# Mutational analysis of a nanobody designed against a DUF503 domain-containing protein

The target is a DUF503 domain-containing protein from Bacillota.

Target sequence: MFIYLLEVELLLEDCYSLKDKRRIIRSILDYARNQLKISSCEISNHDTYNLTRLGFVTISNQRNLAKDMLEQWLERIISYYPVQLQHYIIEER

Starting nanobody, numbered sequentially along the chain: QVQLVESGGGLVQAGGSLRLSCAASGSISSFFLMGWYRQAPGKQRELVAAITKRGILIYADSVKGRFTLSRDNAKNTVYLQMNSLKPEDTAVYYCNVVEGNSYWGQGTQVTVSS

In silico complex, binder last:
């Protein structure tokens, strides 16, 4: 059994209100839950309008599936969304 | 287990250049992330630059336009070219590689004098 954790700290581009932030974050978290079927949440910075820390976790009996899913997800986040990556944690648990 | 060998740190005057190298055991084309963090005294370790397996480049805002990250898969080496160095760039620079878990070098000191 393999458990993978991805944490990212993201600076949101052109984001000037908590309303703008929630729209972007909801899009990211909903995609993770609905399309990738991984557990996700905002970990911290809830009250900061242009900064967020997001967490994602998945489990598999195949190490490469869990690892590749979260690695590809990180690449999609930084390529598709208007965000700048400030910090990352990727760990097998 | 991944072993990392860092080189290229040192003392340089402001405005100067240094090139950091990080040679990794195994094929770096299989590693998900490779890059550099730095830690100045009394500060938290911060991401400087990274490159993903597919070649997506990430830079901290404070280094954009001055630092260039590249890799040479044949040599299993990642390079950080640091130009227009400032005293604020003084730190211990740590190579980081992700292959399932994170692996860290022992760090190399970069000191930029005014």
């Amino acid at each position: 059994m393999f458990i993978y954790l991805l944490e990212v700290e993201l600076l949101l581009e052109d984001c000037y209100s908590l309303k703008d932030k929630r729209r972007i974050i909801r899009s990211i978290l909903d995609y993770a839950r609905n399309q990738l079927k991984i557990s996700s949440c905002e970990i911290s910075n809830h009250d900061t309008y242009n900064l967020t820390r997001l967490g994602f976790v998945t489990i598999s009996n195949q190490r490469n599936l869990a690892k590749d899913m979260l690695e590809q997800w990180l690449e999609r986040i930084i390529s598709y969304y208007p965000v700048q990556l400030q910090h990352y944690i990727i760990e097998e648990r | 287990q991944v072993q990392l060998v860092e080189s290229g740190g040192g003392l340089v005057q402001a405005g100067g250049s240094l090139r950091l190298s990080c040679a990794a055991s195994g094929s770096i084309s299989s590693f998900f992330l490779m890059g550099w963090y730095r830690q100045a005294p009394g500060k938290q370790r911060e991401l400087v630059a990274a490159i993903t397996k597919r070649g997506i480049l990430i830079y901290a805002d404070s280094v954009k336009g001055r630092f260039t990250l590249s890799r040479d898969n044949a040599k299993n080496t990642v390079y950080l070219q640091m130009n227009s160095l400032k005293p604020e760039d003084t730190a211990v620079y740590y190579c980081n590689v992700v292959e399932g878990n994170s692996y860290w070098g022992q760090g190399t000191q970069v000191t930029v004098s005014s």

All structures and outcomes described here are computational predictions, not measurements.

## 1. Position 101

The predicted consequence of arginine in place of the binder's Asn101 is preserved binding. In CDR3, asparagine hydrogen-bonds to the backbone of target Glu92, whereas arginine rests against target His87. Because the whole binder docks differently, this is more than a local exchange of contacts. The starting design remains the parent.

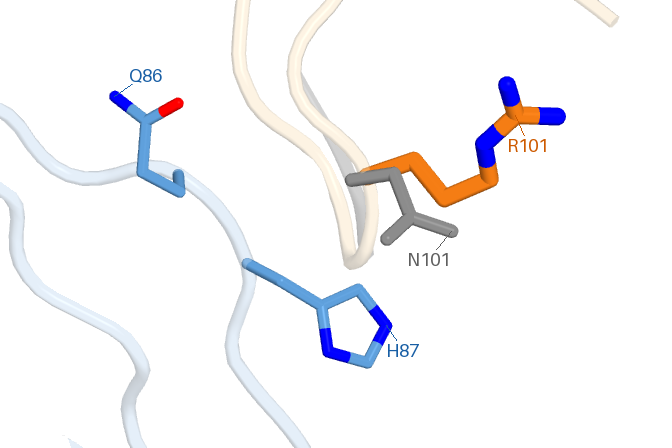
Arginine (orange) in place of Asn101 (gray) near target Gln86 and His87 (blue), with the old binder superposed on the new pose. Dashes in these pictures mark polar contacts in a single prediction; only those that persist from model to model count as bonds in the text.

## 2. Positions 52 and 54

In simulations, the mutant with lysine in place of Thr52 and tyrosine in place of Arg54 binds far less favorably than the parent. Both original CDR2 residues engage target Glu75, threonine by a hydrogen bond and arginine by a salt bridge. The mutant has no reliable pose and is discarded. Moving the positive charge along the loop apparently cannot replace this arrangement.

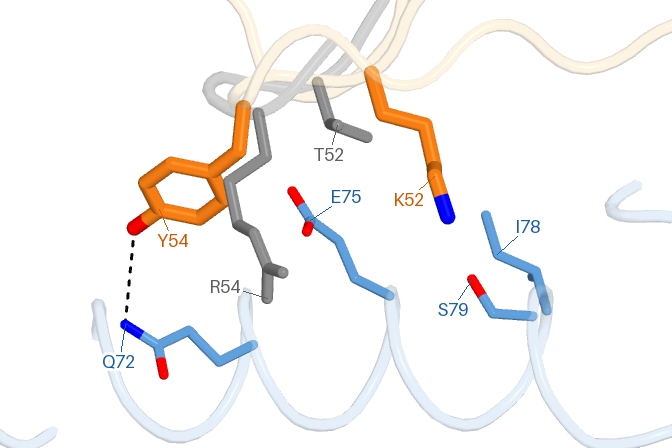
Lysine in place of Thr52 and tyrosine in place of Arg54, beside target Gln72, Glu75, Ile78 and Ser79.

## 3. Positions 52 and 99

With proline in place of Thr52 and aspartate in place of Glu99, the binder is expected to bind less tightly. Proline still touches target Glu75 but has no hydroxyl to bond with it. In CDR3, the salt bridge to target Lys67 disappears, and the shorter aspartate only grazes target Tyr88 in an altered pose. Either loss could matter, and the parent is retained.

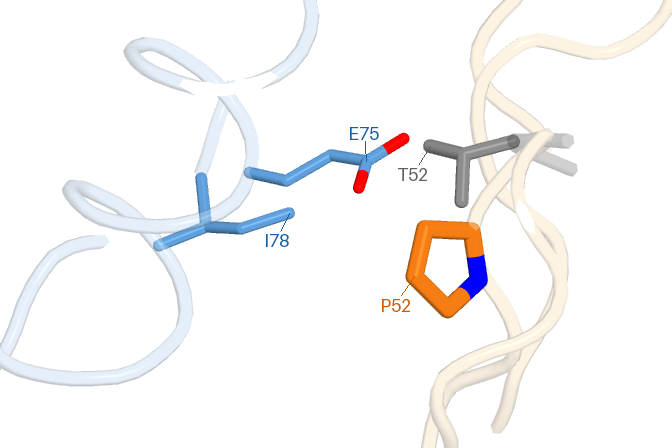
Proline in place of Thr52, near target Glu75 and Ile78.

## 4. Positions 32, 53, 56 and 100

This mutant carries isoleucine in place of Phe32, arginine in place of Lys53, phenylalanine in place of Ile56 and asparagine in place of Gly100. Our model estimates that the combination boosts binding, and it becomes the parent.

Where lysine scarcely reached target Glu75, Arg53 forms salt bridges with target Asp68 and Glu71, acidic helix residues well suited to its broad guanidinium group. Asn100 turns glycine's glancing contacts into hydrogen bonds with target Tyr4 and the backbone of target Glu92. In CDR1, Ile32 keeps the target's Glu71 and Ile90 as neighbors but trades Leu74 and Glu75 for Lys67. Phe56 covers target Glu75 and Ile78, as isoleucine did.

The new polar contacts plausibly outweigh losses that include the salt bridge from binder Glu99, although no single mutation can be credited.

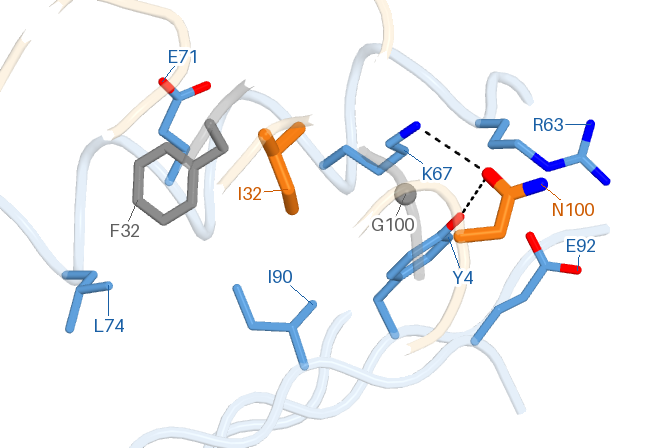
Asparagine in place of Gly100 and isoleucine in place of Phe32, among target Tyr4, Lys67, Glu71, Ile90 and Glu92.

## 5. Positions 33, 35, 54 and 56

Phenylalanine in place of Leu33, isoleucine in place of Gly35, lysine in place of Arg54 and isoleucine in place of Phe56 have the predicted consequence of greatly weakened binding. No dependable pose emerges, and the parent stands. Its Leu33 fits against target Leu74 and Tyr88, while Gly35 makes no lasting contact. Added bulk here may crowd the interface, but the CDR2 mutations, which alter partners of target Glu75, could equally be responsible.

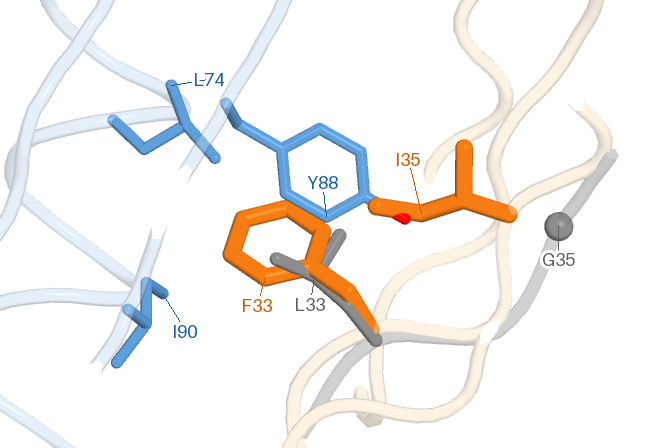
Phenylalanine in place of Leu33 and isoleucine in place of Gly35, overlaid on the parent's pose near target Leu74, Tyr88 and Ile90.

## 6. Position 58

In simulations, the mutant with alanine in place of Ile58 binds about as favorably as the parent. Alanine gives up most of this CDR2 residue's packing against target Ile78 and Leu85. Either that packing contributes little, or it is offset as binder Phe56 reaches target Ser79 and binder Asn96 settles against target Tyr88. The mutation is not carried forward.

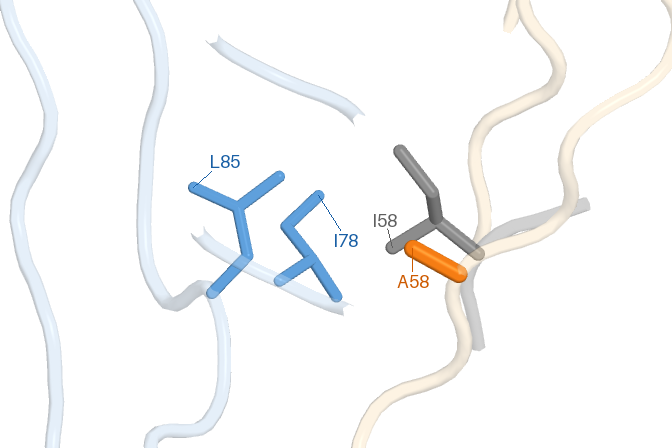
Alanine in place of Ile58, facing target Ile78 and Leu85.

## 7. Positions 54 and 56

With lysine in place of Arg54 and histidine in place of Phe56, the binder is expected to bind much less tightly. The mutant cannot be placed with confidence and is dropped. In the parent, Arg54 lies along target Glu71 and Gln72 and pairs with Glu75. Lysine keeps the charge but offers fewer hydrogen-bonding options, while histidine is a more polar cover for target Ile78. Either difference might destabilize the pose.

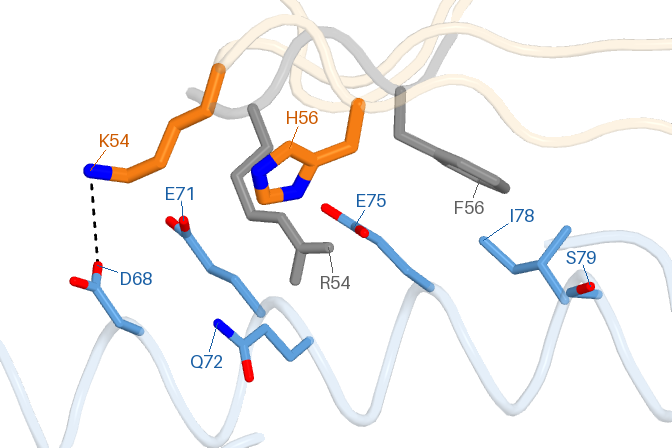
Lysine in place of Arg54 and histidine in place of Phe56, beside target Glu71, Gln72, Glu75 and Ile78.

## 8. Position 102

Our model estimates that threonine in place of Ser102 boosts binding. Serine only brushes target Ile90, whereas threonine hydrogen-bonds to the backbone of this strand residue. Both have a hydroxyl, so threonine's branching may help by holding this end of CDR3 in a suitable orientation. Binder Arg54 also gains a salt bridge to target Glu71, and binder Asn96 packs against target Tyr88. This mutant becomes the parent.

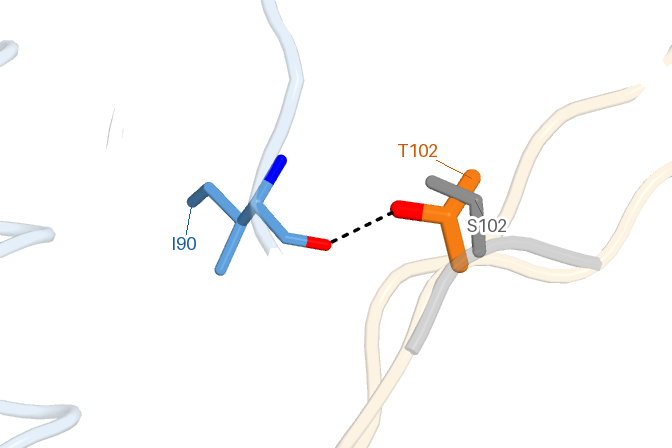
Threonine in place of Ser102, next to target Ile90.

## 9. Position 99

The predicted consequence of serine in place of Glu99 is greatly weakened binding. The parent's backbone-mediated hydrogen bond to target Lys67 fades to a marginal contact, and the new contacts of binder Arg54 and Asn96 vanish. A long acidic side chain may help position CDR3 near that lysine, though the parent shows no salt bridge there and the contacts only partly explain so large an effect. Glutamate is kept.

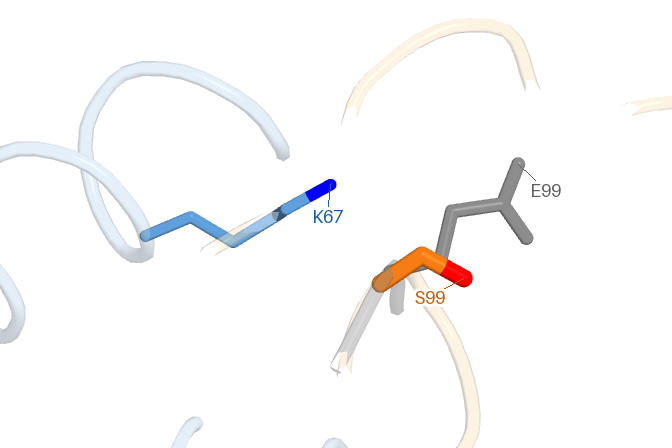
Serine in place of Glu99, near target Lys67.

## 10. Positions 30, 32, 33 and 50

The mutations are glycine in place of Ser30, leucine in place of Ile32, isoleucine in place of Leu33 and tyrosine in place of Ala50. In simulations, this mutant binds far less favorably than the parent and is set aside. The parent's Ser30 and Ile32 lie by target Lys67, and its Leu33 and Ala50 both meet target Tyr88. Tyrosine may be too large for the space alanine occupies, but without a credible pose the cause remains open.

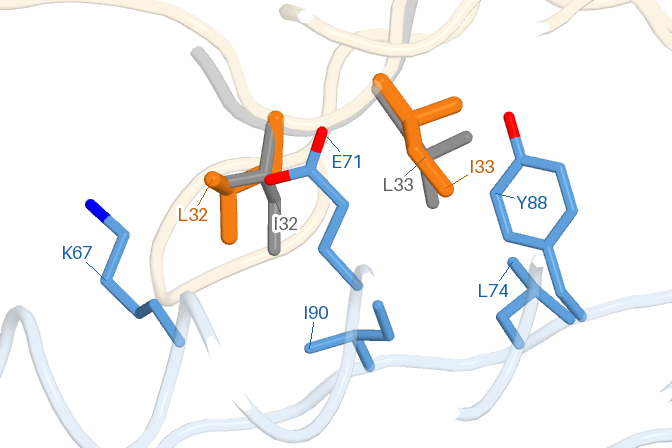
Leucine in place of Ile32 and isoleucine in place of Leu33, overlaid on the parent's pose near target Lys67, Leu74, Tyr88 and Ile90.

## 11. Positions 33 and 98

With isoleucine in place of Leu33 and alanine in place of Val98, the binder is expected to bind more tightly. Ile33 keeps target Tyr88 but releases Leu74, and Ala98 touches target Ile90 as valine did. Binder Ile32 now reaches target Tyr4 and binder Glu99 regains its salt bridge to target Lys67, while binder Leu47 and Ala50 each lose a contact.

The reshaped side chains may let CDR1 and CDR3 sit better on the target's strands. Ile33 is evidently acceptable in this setting, so it is unlikely to explain the previous mutant alone. Both mutations enter the parent.

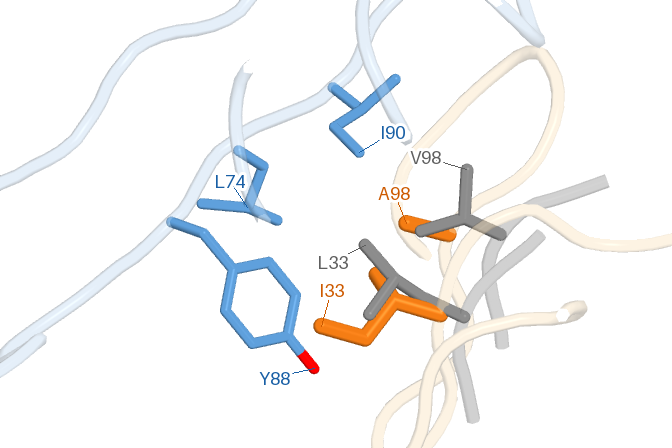
Isoleucine in place of Leu33 and alanine in place of Val98, against target Leu74, Tyr88 and Ile90.

## 12. Position 52

Our model estimates that isoleucine in place of Thr52 diminishes binding. Isoleucine adds packing against target Leu74 but forfeits threonine's hydrogen bonds to target Glu71 and Glu75. Binder Arg53 also loses a backbone hydrogen bond and approaches the like charge of target Lys67. This lone mutation suggests that a small hydroxyl-bearing residue suits the two glutamates better than extra hydrophobic surface does. Threonine stays.

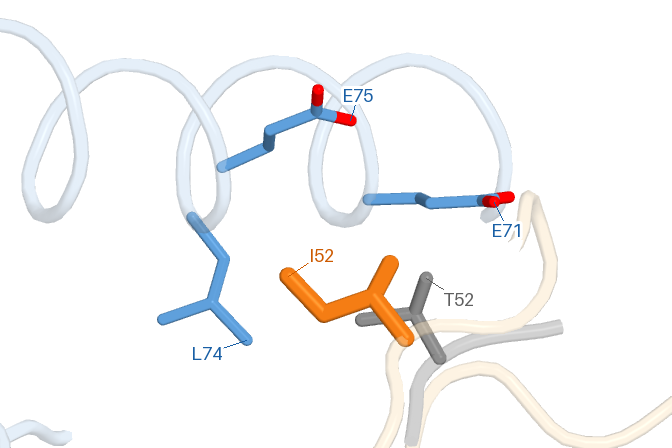
Isoleucine in place of Thr52, beside target Glu71, Leu74 and Glu75.

## 13. Positions 34 and 102

Phenylalanine in place of Met34, together with methionine in place of Thr102, has the predicted consequence of greatly weakened binding. The faint contact between position 34 and target Tyr88 disappears. Met102 lacks the hydroxyl to bond with the backbone of target Ile90 and, in a different pose, lies on target Leu85, His87 and Tyr88. Losing that anchor may matter, as may disturbing the nanobody's core at position 34. The parent is unchanged.

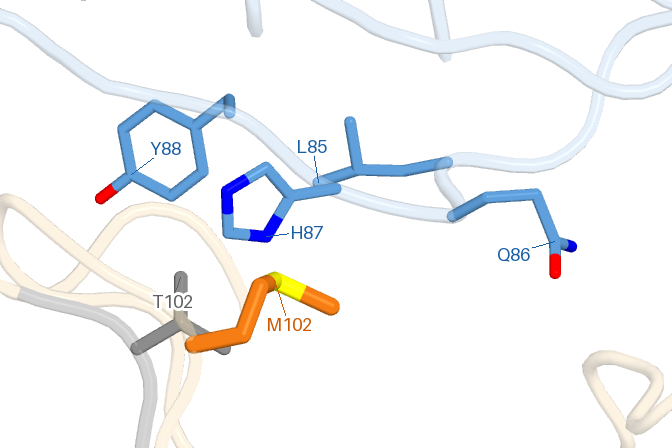
Methionine in place of Thr102 near target Leu85, His87 and Tyr88, with the old binder superposed on the new pose.

## 14. Positions 52, 54, 56 and 102

This mutant has aspartate in place of Thr52, proline in place of Arg54, proline in place of Phe56 and serine in place of Thr102. In simulations it binds far less favorably than the parent, finds no convincing pose and is rejected. Aspartate would probably repel target Glu71 and Glu75, while the prolines remove a salt-bridging group and an aromatic ring and may distort CDR2. Serine also reverses an earlier predicted gain.

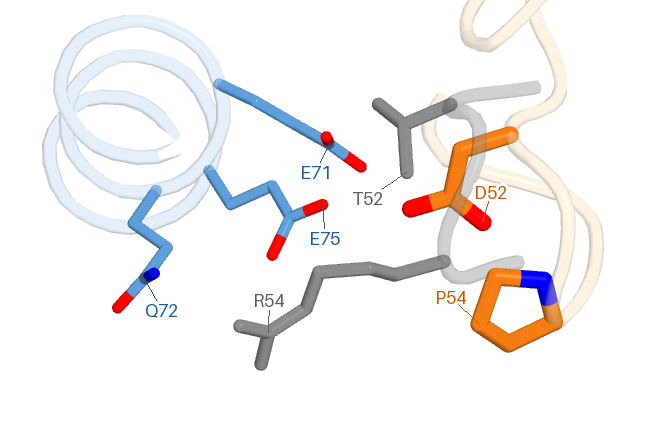
Proline in place of Arg54 and aspartate in place of Thr52, overlaid on the parent's pose near target Glu71, Gln72 and Glu75.

## 15. Positions 30, 52, 53 and 54

With glutamine in place of Ser30, tyrosine in place of Thr52, lysine in place of Arg53 and histidine in place of Arg54, the binder is expected to bind much less tightly. The pose shifts, and position 30 loses its hydrogen bond to target Lys67. Tyr52 packs against target Glu75, Ile78 and Ser79 without threonine's hydrogen bonds. Lys53 pairs with target Glu71 but not Asp68, and sits near target Lys67. His54 hydrogen-bonds to target Glu75 but forms no salt bridge. The thinner charge network is a likely cause, and the parent is kept.

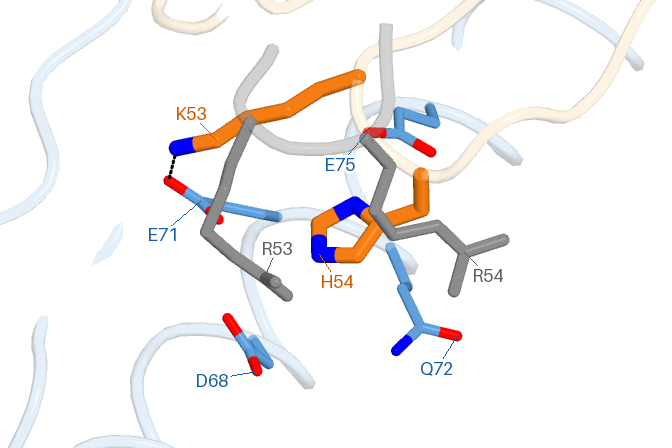
Histidine in place of Arg54 and lysine in place of Arg53, facing target Asp68, Glu71, Gln72 and Glu75.

## 16. Positions 35 and 99

Our model estimates that isoleucine in place of Gly35, combined with tyrosine in place of Glu99, sharply diminishes binding. No trustworthy pose is found, and neither mutation is adopted. Tyrosine cannot reproduce glutamate's salt bridge to target Lys67, and isoleucine adds bulk where glycine just grazes target Tyr88. Both positions have changed in other poorly faring mutants, so either may contribute.

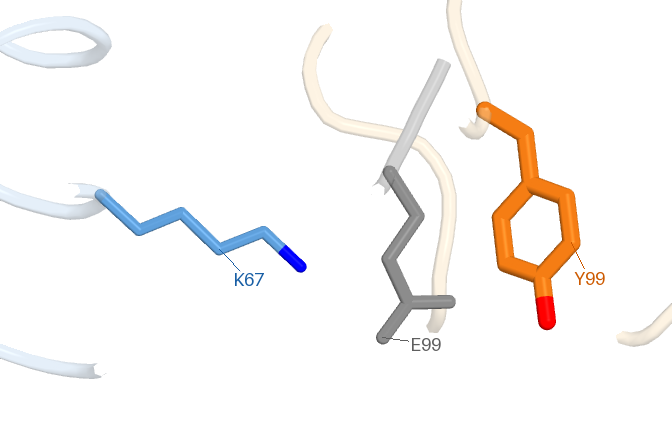
Tyrosine in place of Glu99, near target Lys67.

## The best design and the target's preferences

Mutant 11 is the best design, with a confidently modelled interface and far better predicted binding than the start. It carries Ile32, Ile33, Arg53, Phe56, Ala98, Asn100 and Thr102.

Final sequence: QVQLVESGGGLVQAGGSLRLSCAASGSISSFIIMGWYRQAPGKQRELVAAITRRGFLIYADSVKGRFTLSRDNAKNTVYLQMNSLKPEDTAVYYCNVAENNTYWGQGTQVTVSS

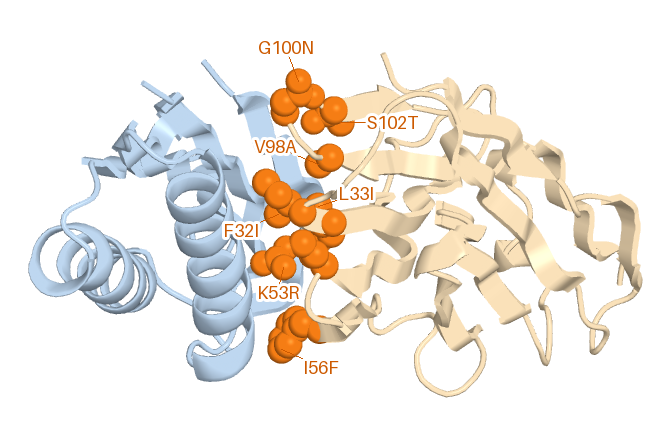
The final complex, with the target pale blue, the binder pale orange and side chains that differ from the start as orange spheres.

Against the target's acidic helix face (Asp68, Glu71 and Glu75), the predictions favor a CDR2 with threonine at 52 and arginines at 53 and 54. Every mutant replacing Thr52 or Arg54 fares worse, although only position 52 is tested alone. Binder Phe56 covers target Ile78, while position 58 tolerates truncation. Opposite target Lys67, glutamate at 99 is preferred.

Along the target's strand from Tyr88 to Glu92, the predictions favor compact aliphatic side chains at binder positions 32, 33 and 98, flanked by hydrogen bonds from Tyr37, Asn96, Asn100 and, especially, Thr102.

They argue against removing the hydroxyl at 52 or the charge at 99. More tentatively, since the evidence comes from combined mutations, they disfavor bulk at 35 or 50, prolines in CDR2, and lysine as a substitute for either arginine.